# Reading side-chain changes in a nanobody against ribosomal protein uL23

The starting design is a nanobody (VHH) set against the archaeal large ribosomal subunit protein uL23. All structures and binding effects here are computed rather than measured.

Target: MSSESQVLLYPIHTEKAINYIEKYNTLIFAVSRTATKQQIREEFERKFGAKVEKVRTLITMRGEKRALIKLSPESSAEEIATRLGLL

Starting nanobody: DVQLQASGGGSVQAGGSLRLSCVASQNISTFNSVGWYRQVPGSQRERVALIVFGQIFYAGSVEGRFTISRDNAKNSIYLQMNNLKPEDSAVYYCRAGSLTIYWGQGTQVTVSS

Backbone model:
Amino acid sequence: MSSESQVLLYPIHTEKAINYIEKYNTLIFAVSRTATKQQIREEFERKFGAKVEKVRTLITMRGEKRALIKLSPESSAEEIATRLGLL
Amino acid sequence: DVQLQASGGGSVQAGGSLRLSCVASQNISTFNSVGWYRQVPGSQRERVALIVFGQIFYAGSVEGRFTISRDNAKNSIYLQMNNLKPEDSAVYYCRAGSLTIYWGQGTQVTVSS
Repeated sequence: MSSESQVLLYPIHTEKAINYIEKYNTLIFAVSRTATKQQIREEFERKFGAKVEKVRTLITMRGEKRALIKLSPESSAEEIATRLGLL
Repeated sequence: DVQLQASGGGSVQAGGSLRLSCVASQNISTFNSVGWYRQVPGSQRERVALIVFGQIFYAGSVEGRFTISRDNAKNSIYLQMNNLKPEDSAVYYCRAGSLTIYWGQGTQVTVSS
């Protein structure tokens, strides 16, 4: 699998991103520029065994595509972040 | 299921270098989080260095001195430790996985003045 075929690239680990985990049950990832919201949902659910409620995307000023991945109440963004070692 | 075998610890004088290796029993290319933790007796394990989705994080106390890397072809995770200090003395553990997180046994690092 090449890096150009990947949908989820890396988690964003800023203070703002940590606040999203705590306040909104939401993880922020850098994603492939060509990734659709459906592709992001599917890869996230497959990789983490979680239920995604909503995906929003944005492009940063530097041209990086980011996804805000809100999880359903039965899934925990904090638990996933802890398992990854981010918390 | 996945076994992690850490090695490369030992005794070294302050200012010296060591390279830790961790070999996995299966392919690690799908592991989203790999890294090293350390523990001094009586304390909790602390994060030393991680690779999470290819993004590298270091504890502030080791930044600039330690370098983490992975070699997926060899199923291995490495920690190059330069300019070692007595406070780096600890048991070092490798940790890797995605949904399930696996721990290796520790390897002792002892740095003398």

Residues are numbered sequentially along each chain, not by an antibody scheme.

The binder's CDR2 lies across the target's strands, with F53 reaching a largely hydrophobic patch around target Y10, P11 and F29. Binder S33 (CDR1), R47 (framework) and R95 (CDR3) hydrogen-bond to the backbone of target L84, G85 and R83 respectively, where a helix ends near the C-terminus.

Each design is made from, and compared with, the best so far, called the template. Substitutions always refer to the binder.

## R95N and I101K

In CDR3, R95 hydrogen-bonds to the backbone of target R83, and I101 rests against that residue. Are R95N and I101K a help, a hindrance or neither?

A large predicted hindrance, with no reliable placement on the target. Asparagine may be too short to reach the backbone, and lysine brings positive charge near an arginine, but the two effects cannot be separated.

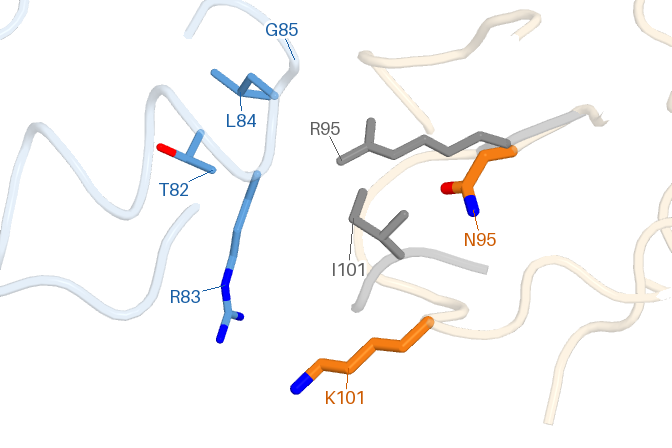
R95N and I101K laid onto the earlier pose near target T82 to G85, with old side chains gray, new ones orange and target residues blue. The close-ups each come from a single predicted structure, whose polar contacts are dashed; the description keeps to bonds found in a majority of the models.

## F57I

F57 in CDR2 touches the target's loop residues H13 and L86. Would F57I make a stronger or weaker binder?

Stronger, by prediction, and this design becomes the template. I57 keeps H13 and gives up L86. A compact hydrophobic group may fit more comfortably than a ring, though the contacts alone do not explain the gain.

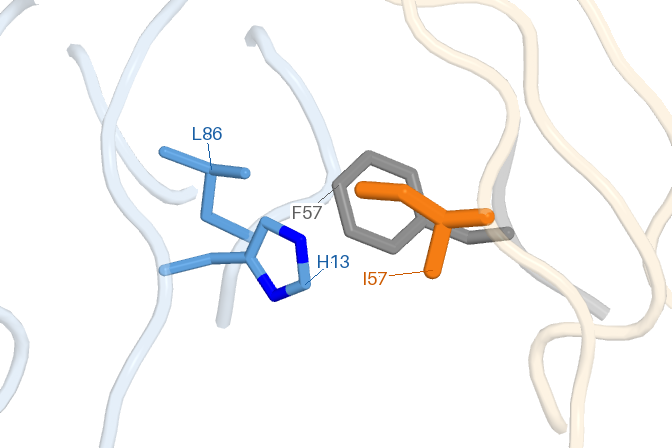
F57I beside target H13 and L86.

## S33A and I101F

S33 touches target L84 and hydrogen-bonds to its backbone, while I101 leans on target R83. Is the S33A, I101F variant predicted to be the better binder?

No, it is predicted to be far worse, and its position becomes uncertain. Alanine lacks the hydroxyl for that bond, and phenylalanine may crowd R83. Either could be responsible.

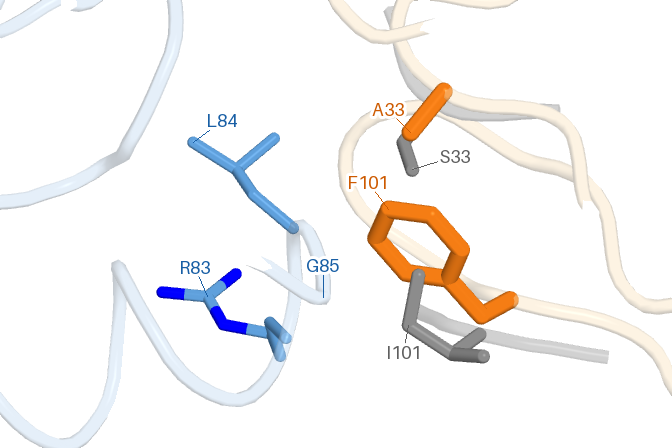
S33A and I101F laid onto the earlier pose near target R83, L84 and G85.

## F53P and L99P

F53 contacts target L9, Y10, P11, F29, K47, F48 and L84. L99 in CDR3 touches target F48 and bonds to R83 through its own backbone. With F53P and L99P, does the binder become less sticky?

Yes, it is modelled as less sticky, and it sits differently. P53 only grazes target G85, and P99 only grazes T82 and R83. Proline probably fills the hydrophobic patch poorly and may also reshape both loops.

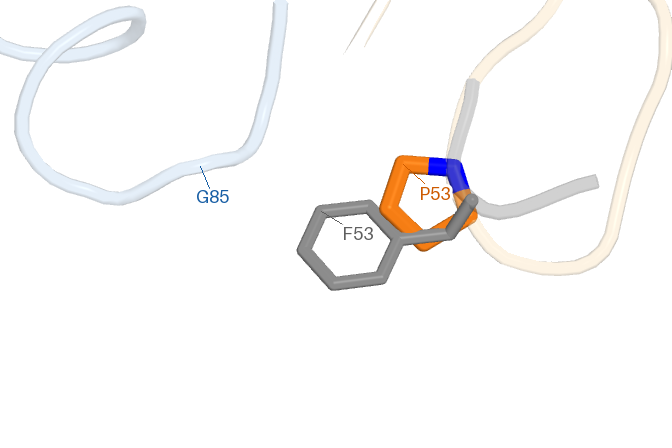
F53P near target G85, with the old binder laid onto the new pose.

## I57T and R95N

I57 rests on target H13, and R95 in this template bonds to the backbone of target T82 and R83. What verdict would you give I57T with R95N?

Very unfavourable: predicted binding drops sharply, and no dependable pose emerges. Both designs containing R95N fare this way, which suggests that arginine's reach and charge suit the carbonyls at the helix end. Each has a second substitution, however, and the more polar T57 could contribute here.

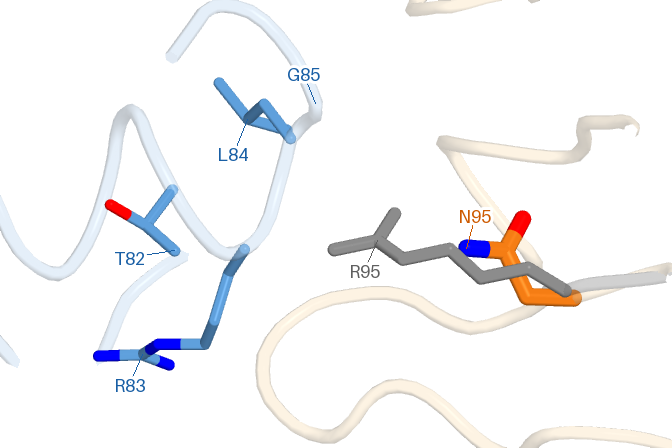
R95N laid onto the earlier pose near target T82 to G85.

## F53M and Q55M

F53 spans the hydrophobic patch, while nearby Q55 touches only target Y10. Do F53M and Q55M push affinity up or down?

Up, in the prediction, and both enter the template. M53 contacts target L8, Y10, P11, F29 and K47, while M55 meets Y10, P11 and H13. Flexible, nonpolar methionines may share this surface better than the earlier pair, though this design cannot divide the credit.

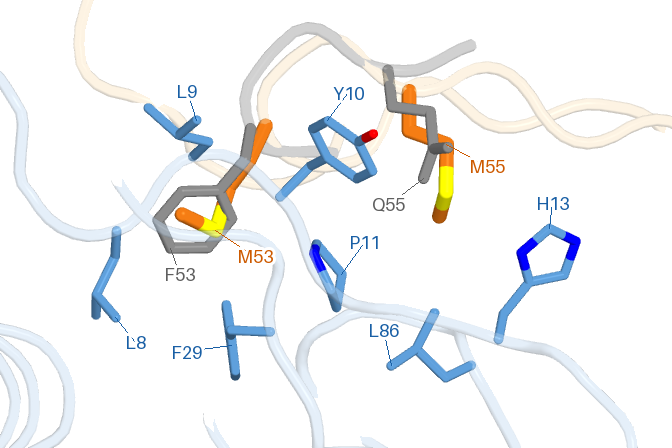
F53M and Q55M among target L8 to P11, H13, F29 and L86.

## M55V

M55 lies along target Y10, P11 and H13. Does M55V help binding, hinder it or do neither?

Neither, really: predicted binding is about the same, and the template keeps M55. V55 touches only Y10, and binder M53 loses target L8. Methionine's extra reach therefore seems dispensable here.

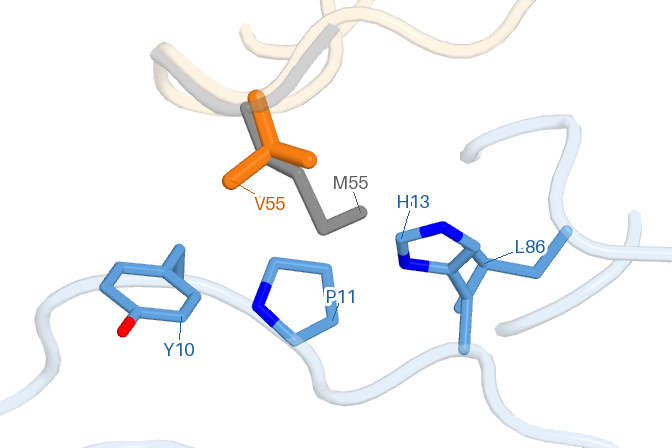
M55V near target Y10, P11, H13 and L86.

## L50V and I57P

In CDR2, L50 covers target G85 and I57 meets target H13. Would you call the L50V, I57P variant stronger or weaker?

Much weaker, as computed. Both new residues keep those partners, while binder V52 gains target L86 and M53 loses Y10. These shifts hardly explain so large a drop, but proline may strain CDR2, or valine may cover G85 less snugly.

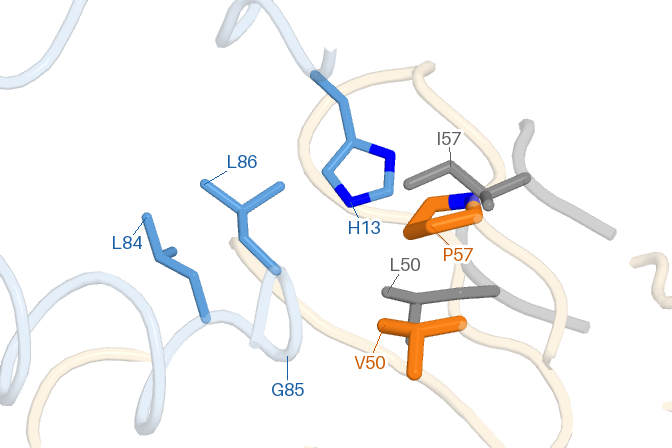
L50V and I57P near target H13, L84, G85 and L86.

## S33T and L99H

S33 touches target L84 and bonds to its backbone, and L99 contacts target F48. Is the variant with S33T and L99H predicted to bind better?

Yes, it is predicted to bind better, and it becomes the template. T33 preserves serine's interactions, H99 just brushes target R83, and M53 loses target L8. Binder N32 now hydrogen-bonds to target K47 and touches L84. Threonine may steady CDR1, or replacing L99 may let N32 approach; neither substitution is tested alone.

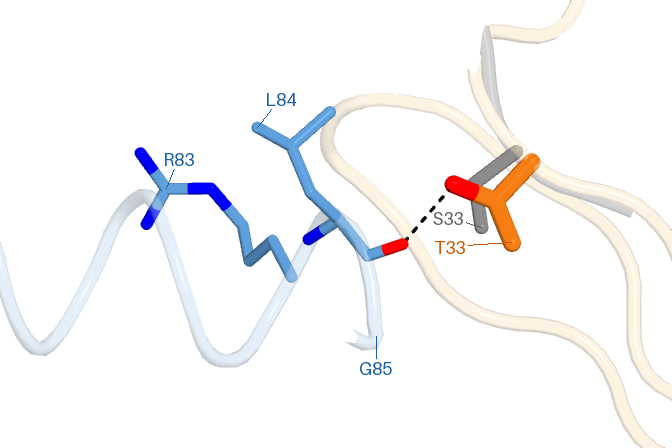
S33T near target R83, L84 and G85.

## T33V and I57L

T33 sits against target L84 and bonds to its backbone, while I57 touches target H13. Do T33V and I57L make the binder less sticky?

Yes, far less sticky in the model. L57 still meets H13 and V33 still meets L84, but without the hydrogen bond. Binder N32 loses L84 and touches target K47 without bonding, and M53 loses Y10. Valine resembles threonine in shape, so the missing hydroxyl is a likely cause, although I57L may share the blame.

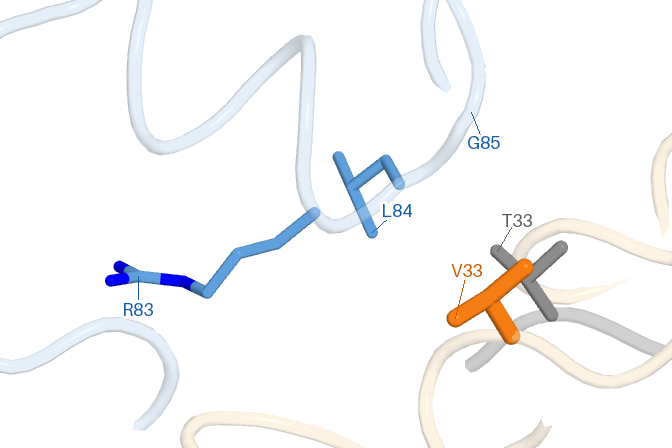
T33V near target R83, L84 and G85.

## N32I

N32 in CDR1 hydrogen-bonds to target K47 and contacts L84. What is your verdict on N32I?

Unfavourable; predicted binding goes down. I32 touches K47 but cannot accept a hydrogen bond from it, and the L84 contact disappears. Binder M53 regains target L8, evidently too little to compensate. A polar partner seems to suit this lysine.

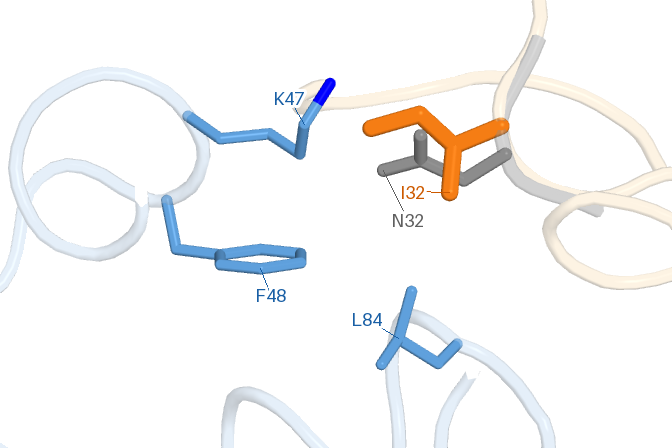
N32I beside target K47, F48 and L84.

## V52F and M55W

V52 in CDR2 nestles between target P11 and L84, and M55 contacts Y10, P11 and H13. Which way do V52F and M55W move affinity?

Steeply down, by prediction, and the binder finds no convincing placement. Both substitutions add large rings to a close-fitting region, so crowding by either or both is plausible.

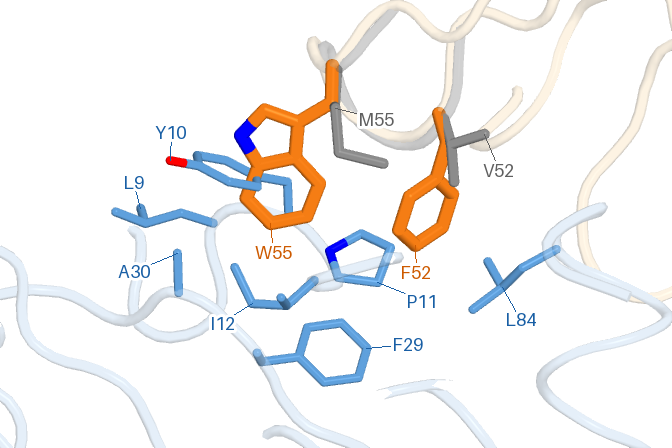
V52F and M55W laid onto the earlier pose near target L9 to I12, F29, A30 and L84.

## L50A and S98D

L50 lies over target G85, and S98 in CDR3 only skims target R83. Would L50A with S98D be a help, a hindrance or neither?

A large hindrance, as modelled. A50 makes no lasting contact, and D98 still only skims R83 despite their opposite charges. Glycine has no side chain to offer, so position 50 probably needs length to reach it, though D98 may carry its own cost.

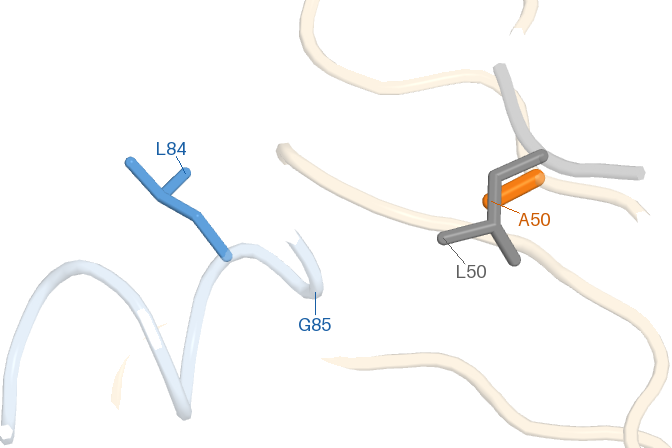
L50A near target L84 and G85.

## M53F

M53 contacts target Y10, P11, F29 and K47. Would M53F, a return to the starting residue, give a stronger or weaker binder?

A far weaker one is predicted. F53 adds target L9, F48 and L84, while binder H99 touches F48 and forms hydrogen bonds with K47 and R83. Yet the bond from binder N32 to target K47 is lost. The rigid ring may disturb that arrangement, and a broader set of contacts need not mean a better fit.

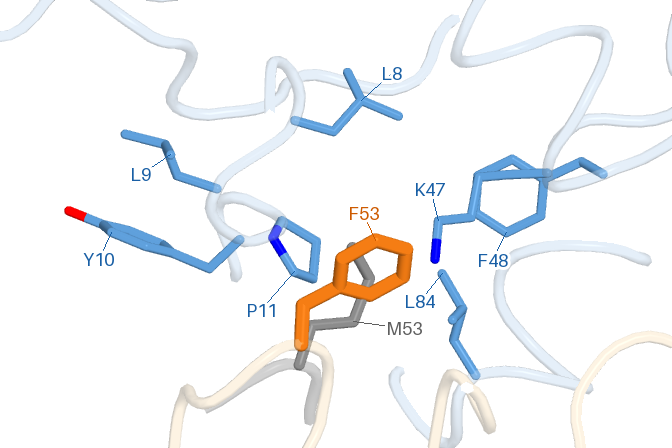
M53F among target L8 to P11, K47, F48 and L84.

## M55L and S98A

M55 runs along target Y10, P11 and H13, and S98 lightly touches target R83. Is the M55L, S98A variant predicted to be the better binder?

No, it is predicted to be much worse, with no trustworthy pose. The contacts do not explain this. Valine's earlier tolerance at 55 argues against branching itself as the problem; leucine's particular shape or the loss of the S98 hydroxyl might matter.

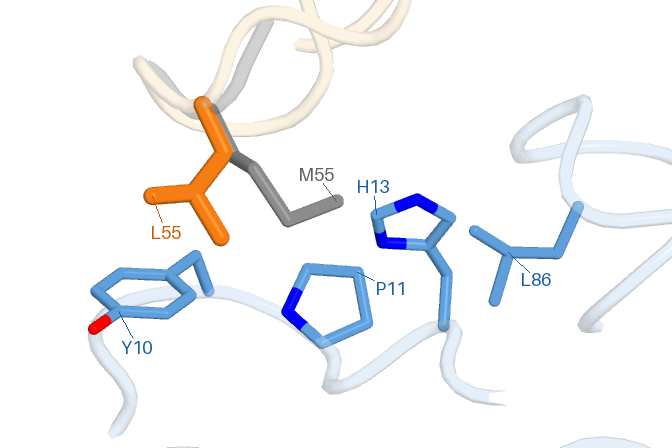
M55L laid onto the earlier pose near target Y10, P11, H13 and L86.

## T33E and I57S

T33 hydrogen-bonds to the backbone of target L84, and I57 lies against target H13. With T33E and I57S, is the binder less sticky?

Yes, much less by computation, and where it sits is unclear. Glutamate is long, charged and unable to donate a hydrogen bond as threonine does, while serine offers H13 little nonpolar surface. Either might be costly.

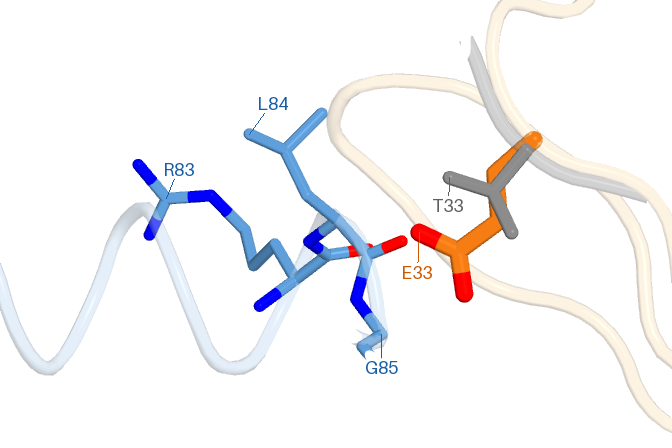
T33E laid onto the earlier pose near target R83, L84 and G85.

## What this target wants from a binder

The best design carries S33T, F53M, Q55M, F57I and L99H. It is predicted to bind far better than the start, with a confidently modelled interface.

Its sequence: DVQLQASGGGSVQAGGSLRLSCVASQNISTFNTVGWYRQVPGSQRERVALIVMGMIIYAGSVEGRFTISRDNAKNSIYLQMNNLKPEDSAVYYCRAGSHTIYWGQGTQVTVSS

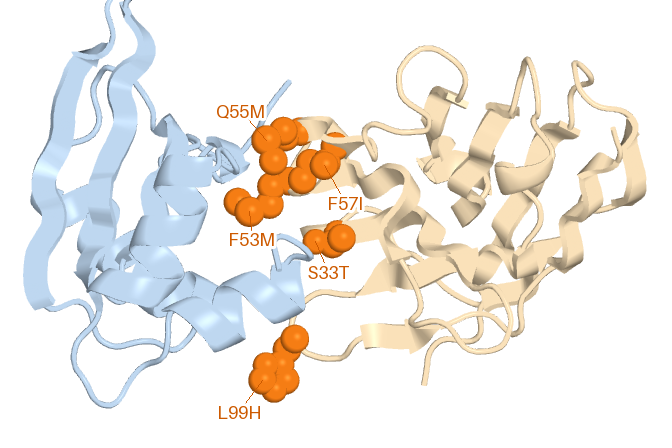
The final complex, with the target pale blue, the binder pale orange and side chains that differ from the start as orange spheres.

The predictions favor hydrogen-bond donors facing the target's backbone from T82 to L86: a small hydroxyl-bearing residue at binder position 33, arginine at 95, and the framework R47, which is never varied. Binder N32 supplies a polar partner for target K47.

Around these bonds, they favor moderately sized hydrophobic side chains. Binder L50 covers target G85, V52 fits between P11 and L84, and I101 rests on R83. Methionine at 53 suits the Y10, P11 and F29 patch, methionine or valine serves at 55, and isoleucine at 57 meets H13.

They disfavor phenylalanine at 53 in the final setting and isoleucine at 32. On the less certain evidence of paired substitutions, they also disfavor prolines or added bulky rings in CDR2, shorter side chains at 50 or 95, and loss of the hydroxyl at 33.